Mutational study of a nanobody against chloroplast translation initiation factor IF-1

The target is chloroplastic translation initiation factor IF-1, or possibly one domain of it: MKKKSRLILEGIVTQCLSNGLFRVKLKLNDELIIAYLSGKIRQNFIRIIVGDKVDVELSLYDLTRGRIIHRYRSQNKNS

The starting nanobody, numbered sequentially along its chain, is: QVQLQESGGGLVQAGGSLRLSCAASGNLSRIAIVGWYRQAPGKEREFVAAIAITGITDYADSVKGRFTISRDNAKNTVYLQMNSLKPEDTAVYYCASTALQYWGQGTQVTVSS

Co-folded model of the target and the binder:
Amino acid sequence: MKKKSRLILEGIVTQCLSNGLFRVKLKLNDELIIAYLSGKIRQNFIRIIVGDKVDVELSLYDLTRGRIIHRYRSQNKNS
Amino acid sequence: QVQLQESGGGLVQAGGSLRLSCAASGNLSRIAIVGWYRQAPGKEREFVAAIAITGITDYADSVKGRFTISRDNAKNTVYLQMNSLKPEDTAVYYCASTALQYWGQGTQVTVSS
Repeated sequence: MKKKSRLILEGIVTQCLSNGLFRVKLKLNDELIIAYLSGKIRQNFIRIIVGDKVDVELSLYDLTRGRIIHRYRSQNKNS
Repeated sequence: QVQLQESGGGLVQAGGSLRLSCAASGNLSRIAIVGWYRQAPGKEREFVAAIAITGITDYADSVKGRFTISRDNAKNTVYLQMNSLKPEDTAVYYCASTALQYWGQGTQVTVSS
């Protein structure tokens, strides 16, 4: 099977769009990208809302959208 | 609000080399991915190469070992070094980015046999 390069970046959901799409602000560079939910997120009934921290998988082959593959839970903010 | 402009195309003999440039009007370091794509007449646009802000690169199989993508953040430019060119590399080459989903005018590369 051919190796594919993967780019996974952390971001914050800034907007919920129609048709299951989300706008995400990438932490590394503040770029706004559009992303959809991975099948695993949907299978596990994980609800994504504005303010959620997520991992987004970006494709080097298709620059139009990323894929949300992980939602970090809104846990206590221990310092 | 980053605009991309392609340049560096031209006519070259098979086996020759060209370097394409994708100049960004804004801060290139705010772009997660910049890529090169090409379209020959009557064919679908196809992926050629891409470089991520992290330095990760990837290439279409048809160009691996011959083409090298790189970025120069100081010059706000992404380059595609194309070596060992073949007639089948003849196409209009476009750069695009994750920040902007607009195709530019492209730059023509013609490889004569």

All structures and binding outcomes here are computer predictions, and none has been measured.

The first mutant carries A99G in the binder's CDR3, where alanine rests against target E31 and hydrogen-bonds to it through the backbone. The mutation is predicted to enhance affinity. G99 gives up E31 and forms a backbone-to-backbone hydrogen bond with target L63, probably because glycine lets the loop bend into a shape that suits this pairing. The mutant becomes the working design, on which further mutations are made and against which they are judged.

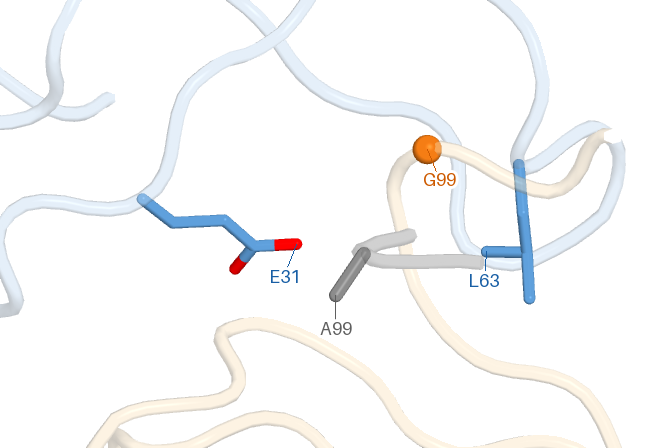
A99G near target E31 and L63, with the old side chain in gray, the new one in orange and target residues in blue. Only one of the repeated predictions is pictured each time, with dashes for its possible hydrogen bonds; only those that persist from model to model count as bonds in the text.

D58T, in the binder's CDR2, replaces an aspartate that hydrogen-bonds to target Y61. The mutant is modelled as a worse binder than the working design. Threonine lies against target L60, but the bond to Y61 is gone, and binder T54 loses its contact with target L7. A small nonpolar contact seems not to repay these losses, and D58 stays.

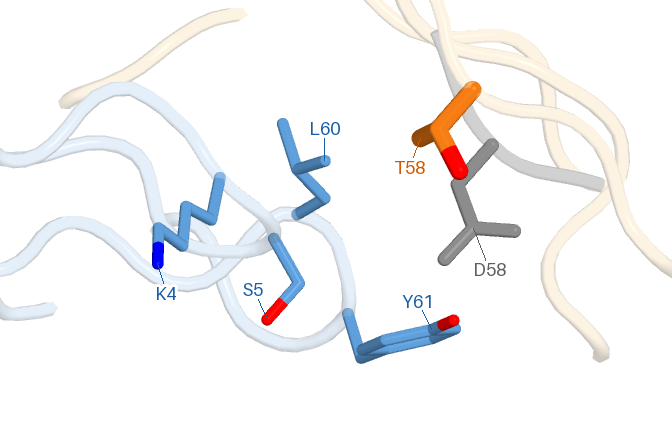
D58T with target K4, S5, L60 and Y61.

The next mutant combines T57I and D58W. Binder T57 only grazes target S5 and L60, while D58 holds the bond to target Y61. The binding prediction is a gain. I57 makes no steady contact, but W58 hydrogen-bonds to the backbone of target K4 and lies against K4, L7 and L60, as binder A50 eases away from L60. An indole offers both an NH donor and a broad face for leucines and the aliphatic stem of a lysine. This suggests a role for tryptophan, although the pair does not separate the two effects. Both mutations enter the working design.

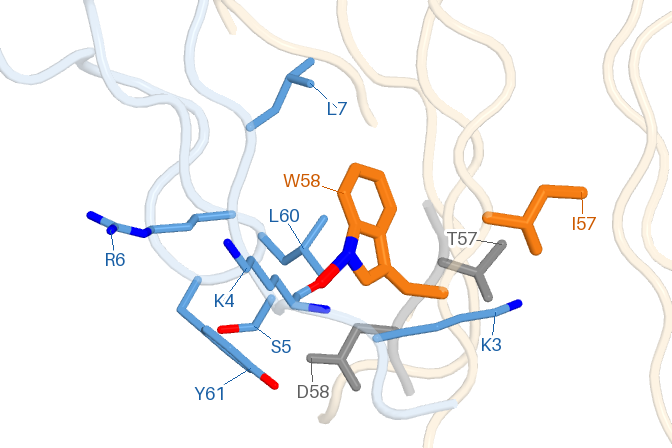
D58W and T57I with target K3 to L7, L60 and Y61.

I53W and G99R are made together, replacing a CDR2 isoleucine that touches target L28 and the glycine that pairs with the backbone of target L63. The change is predicted to reduce affinity greatly. The complex cannot be placed with confidence, so no new contacts can be read. Arginine may restrict the CDR3 backbone, or tryptophan may crowd CDR2, and neither is kept.

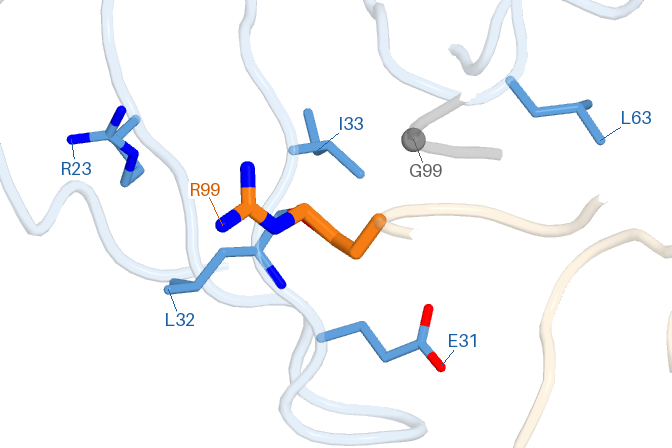
G99R with target R23, E31, L32, I33 and L63.

I53W is next paired with L100Y in CDR3. The original binder residues touch target L28 and L63, respectively. This mutant is expected to bind far worse than the working design. W53 still reaches L28, but Y100 only brushes target T64, and the bond from binder G99 to L63 disappears. A loosened hold on L63 is a plausible cause, though I53W, common to this mutant and the previous one, may share the blame. The working design is unchanged.

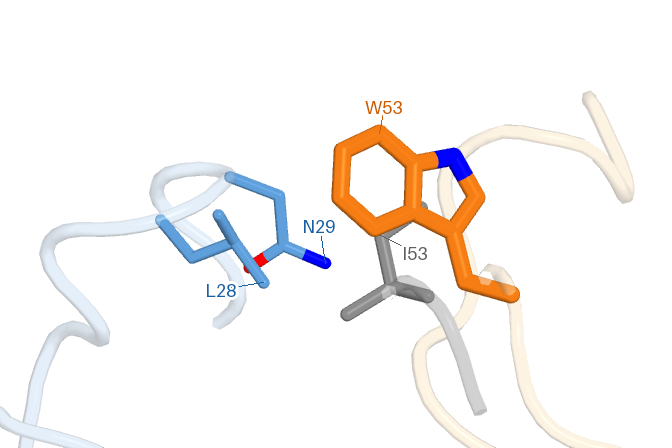
I53W beside target L28 and N29.

A50D in CDR2 and S97I in CDR3 alter small binder residues that lightly touch target L60 and L63, respectively. The predicted result is a large loss, with no reliable arrangement of the complex. A carboxylate beside a leucine would be costly to bury, and a branched isoleucine may not fit where serine does. Either could be responsible, and both are dropped.

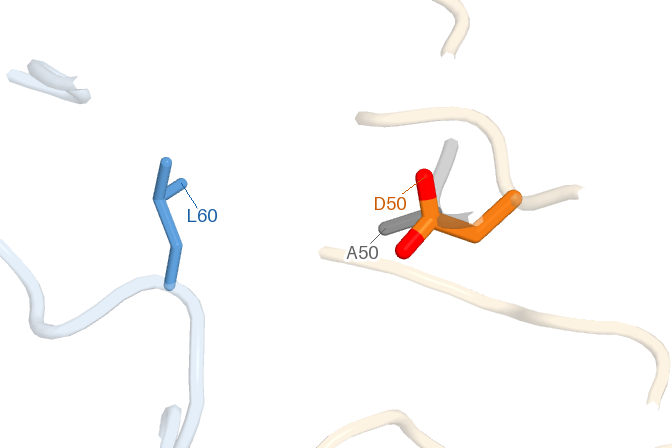
A50D beside target L60.

A32K changes a CDR1 alanine whose backbone hydrogen-bonds to target E31. The mutation is computed to weaken affinity sharply, and no dependable binding geometry emerges. A lysine near a glutamate might look attractive, but the existing bond uses the main chain, and the surrounding target surface is rich in leucines. A long, charged side chain probably sits poorly there, so A32 remains.

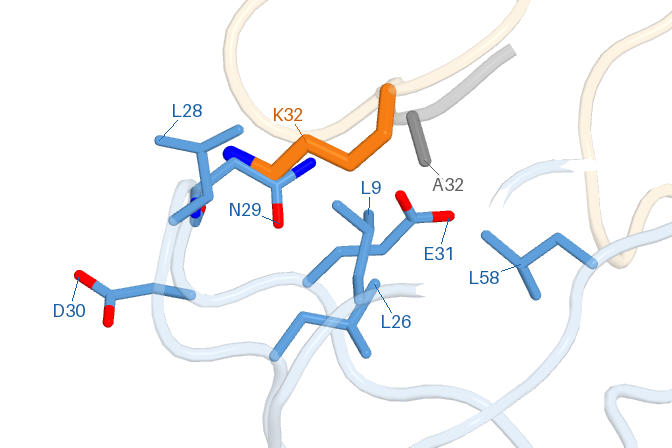
A32K laid onto the earlier design's pose, with target L9, L26, L28, E31 and L58.

W58S replaces the binder tryptophan that bonds to the backbone of target K4 and covers K4, L7 and L60. The mutant is predicted to be a worse binder than the working design. Serine only skims target S5, L60 and Y61, and the return of binder A50 to L60 does not make up the difference. Since I57 is still present, this mutant shows that W58 itself contributes, presumably by spanning residues that a short side chain cannot reach. W58 is retained.

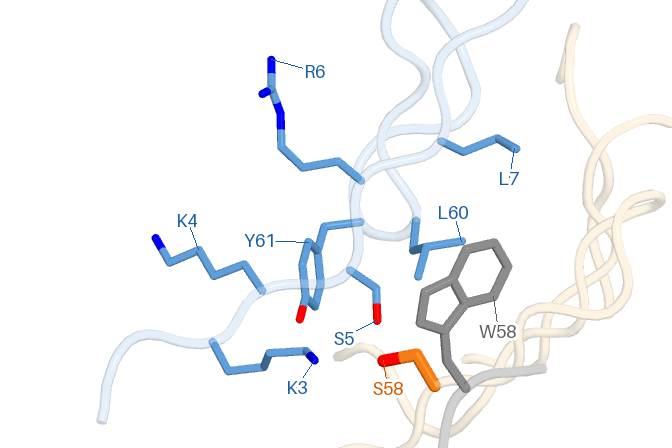
W58S with target K3 to L7, L60 and Y61.

R30S, in CDR1, removes a binder arginine whose backbone hydrogen-bonds to target N29. The binding prediction is essentially no change. Serine makes the same bond, as befits a main-chain contact, so the arginine's length and charge appear to add little. The working design keeps R30.

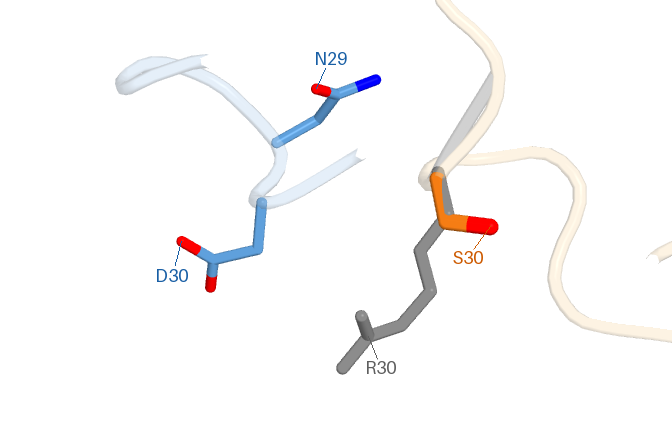
R30S with target N29 and D30.

R30K is combined with S97Y. Binder R30 supplies the backbone bond to target N29, and S97 sits at the edge of target L63. The pair is predicted to lower affinity greatly. K30 now only grazes N29, Y97 gains no firmer hold on L63, and binder I53 leaves target L28. Because position 30 tolerates serine, the bulky tyrosine is the likelier culprit, but it is not tested alone. Neither mutation is adopted.

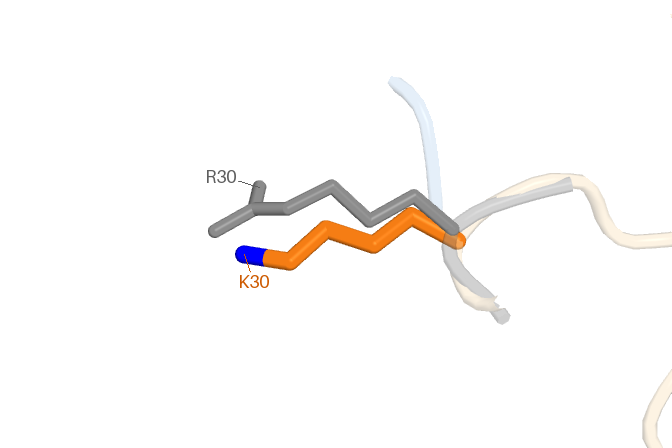
R30K, with the old binder laid onto the new pose and no target residue close enough to be drawn.

I57L exchanges a CDR2 residue that has no steady contact with the target. The mutant is modelled to bind about as well as the working design. Leucine also finds no lasting partner, so the branching of this side chain seems unimportant. Binder I53 loses target L28 at no evident cost, which suggests that this contact is dispensable. I57 stays.

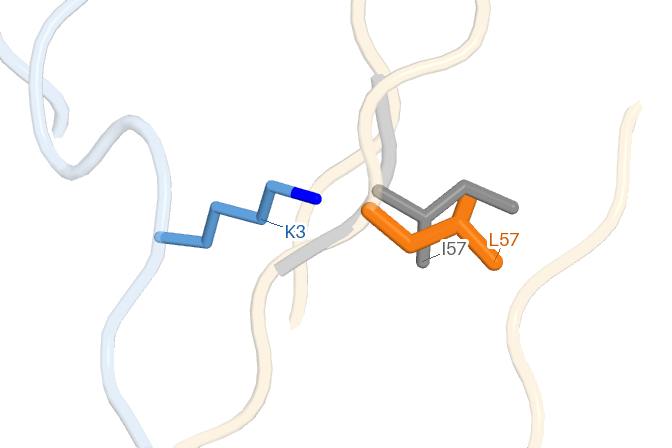
I57L near target K3.

I31L in CDR1 comes with A50I in CDR2. Binder I31 lightly touches target N29 and E31, and A50 lightly touches target L60. The prediction is a large loss, and the model finds no convincing placement for the binder. Both mutants that enlarge A50, one charged and one nonpolar, fare badly, which hints at limited room. Each has a second mutation, however, so this remains a guess. The pair is discarded.

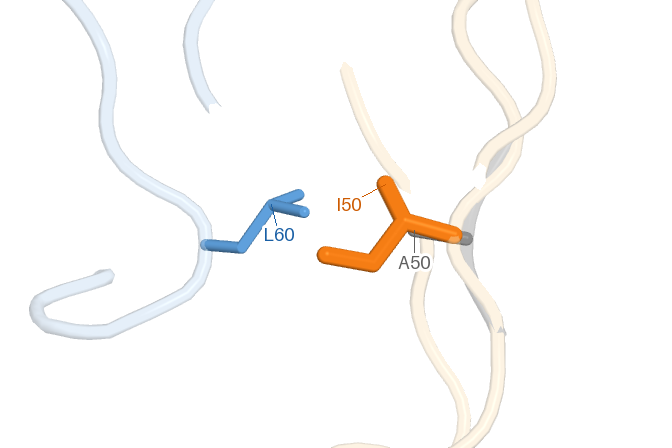
A50I laid onto the earlier design's pose, beside target L60.

A32L and I56R replace the CDR1 alanine bonded to target E31 and a CDR2 isoleucine that grazes target L7. The pair is predicted to reduce affinity. L32 keeps the backbone bond and reaches target L9, while R56 remains marginal to L7. Elsewhere, binder T98 gains a contact with target L63 and G99 switches its bond to E31, but Y37, G99 and L100 all lose L63. Position 32 can apparently house a larger nonpolar group, yet the rearrangement around L63 may outweigh the new contact. Which mutation drives it is unclear, and neither is kept.

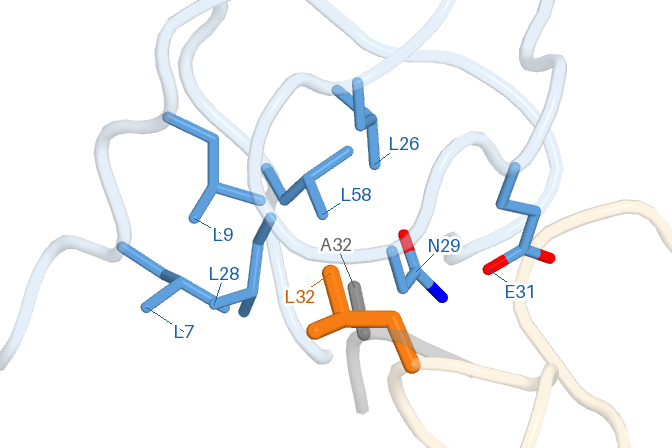
A32L with target L7, L9, L26, L28, E31 and L58.

R30L and I33V both lie in CDR1, where binder R30 bonds to target N29 and I33 nestles among target L7, L58 and L60. The mutant is expected to be a far worse binder than the working design. L30 preserves the backbone bond, but V33 leaves all three leucines for target L63, which also gains binder T98 and loses L100. Valine is one carbon shorter than isoleucine and may be unable to fill the leucine cluster, although R30L cannot be excluded as a cause. The working design stands.

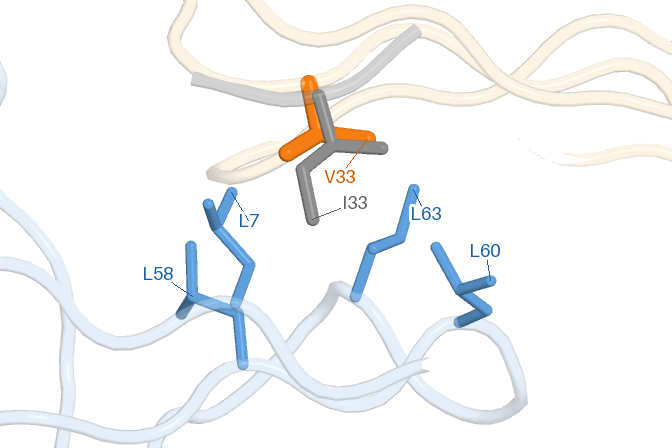
I33V with target L7, L58, L60 and L63.

T98I and L100R alter CDR3, where binder T98 hydrogen-bonds to target E31 and L100 leans on target L63. The computed result is a large loss of binding. The new contacts look appealing: I98 meets target L58, L60 and L63, R100 forms a salt bridge with E31, and binder T54 reaches target L28. They do not by themselves explain the result. The original polar and nonpolar roles have been swapped, and an exposed salt bridge may be a poor substitute for the threonine's bond. Both mutations are set aside.

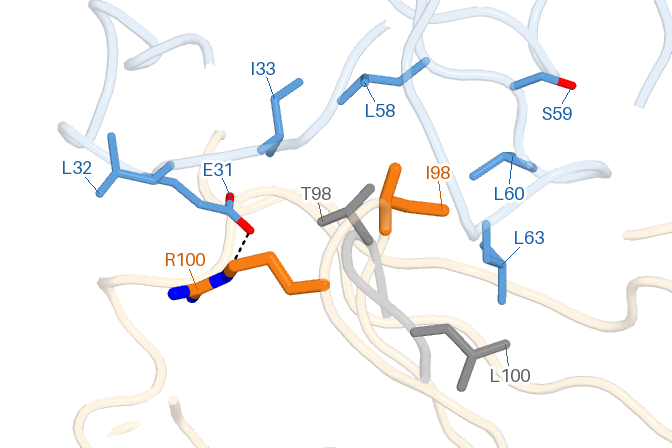
T98I and L100R with target E31, L58, L60 and L63.

L100V shortens the binder leucine that lies against target L63. The mutation is predicted to reduce affinity severely. Valine makes no steady target contact, so nonpolar character alone seems insufficient without leucine's reach. This single mutation establishes the importance of L100 in the model and may help explain the mutants carrying tyrosine or arginine there. L100 is retained.

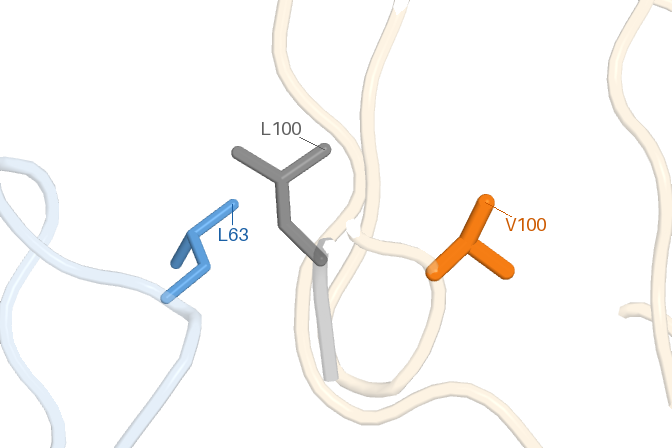
L100V beside target L63.

W58N puts an amide in place of the binder indole that engages target K4, L7 and L60. The mutant is modelled as a far worse binder than the working design. Asparagine keeps only L60 and, although it can donate hydrogen bonds, makes none to the K4 backbone. This again points to a need for a large ring, but the contacts do not explain why asparagine fares worse than serine. W58 stays.

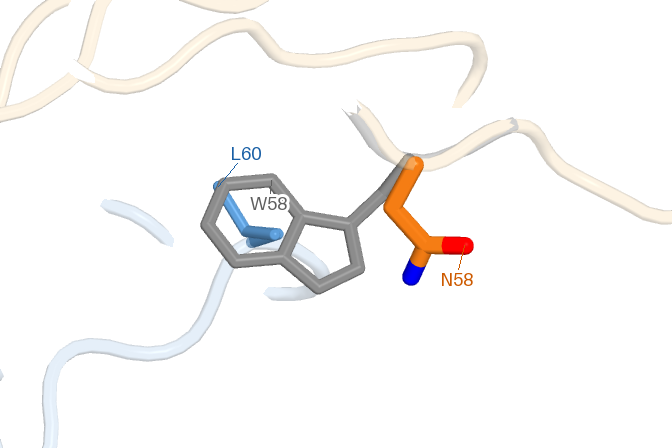
W58N beside target L60, with the old binder laid onto the new pose.

S29L changes a CDR1 serine that only brushes target N29. The binding prediction is a gain. Binder L29 now makes a backbone hydrogen bond to target N29, while binder R30 loses its own. The leucine side chain has no evident target partner, so the contacts leave the gain largely unexplained, though it may help settle the loop. The mutation joins the working design.

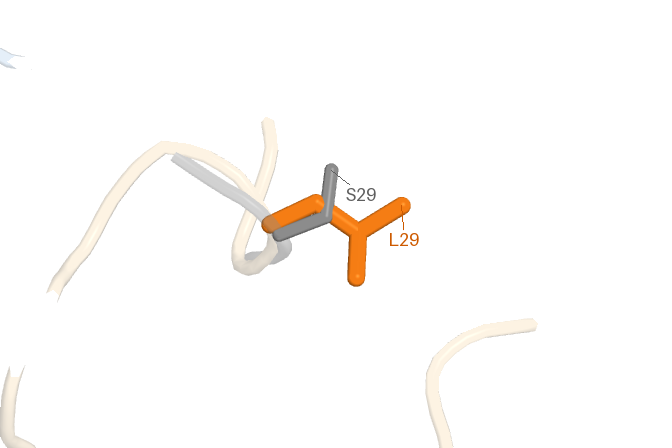
S29L, with no target residue close enough to be drawn.

The best design overall carries S29L, T57I, D58W and A99G. It is predicted to bind far better than the starting nanobody, with moderate confidence in the modelled interface. Its sequence is: QVQLQESGGGLVQAGGSLRLSCAASGNLLRIAIVGWYRQAPGKEREFVAAIAITGIIWYADSVKGRFTISRDNAKNTVYLQMNSLKPEDTAVYYCASTGLQYWGQGTQVTVSS

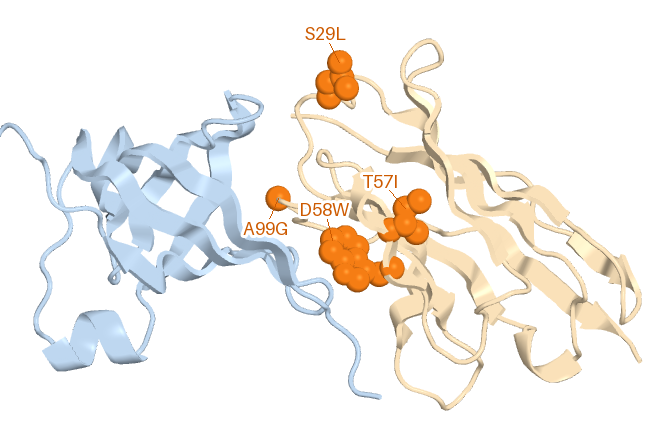
The final complex, with the target in pale blue, the binder in pale orange and the side chains that differ from the start as orange spheres.

The predictions favor a binder that covers target L7, L60 and L63 with well-fitted nonpolar groups and secures them with hydrogen bonds, mostly involving backbone. The firmest preferences are tryptophan at binder position 58, spanning target K4, L7 and L60, leucine at 100 against target L63, and glycine at 99 for backbone pairing with L63. Less direct evidence favors isoleucine at 33 among the target leucines and threonine at 98 for target E31. Binder framework residues Y37 and F47, never varied, add aromatic contacts around target L60, Y61 and L63. In CDR1, leucine at 29 and alanine at 32 are favored, with their backbones bonding to target N29 and E31, while positions 30 and 57 allow some variation.

The predictions disfavor small polar residues at binder position 58, a shorter side chain at 100 and lysine at 32. Enlarging positions 50, 53 or 97 also looks risky, though it was tried only in double mutants. New contacts elsewhere are not expected to compensate for disturbing the binder's hold on the target's leucines.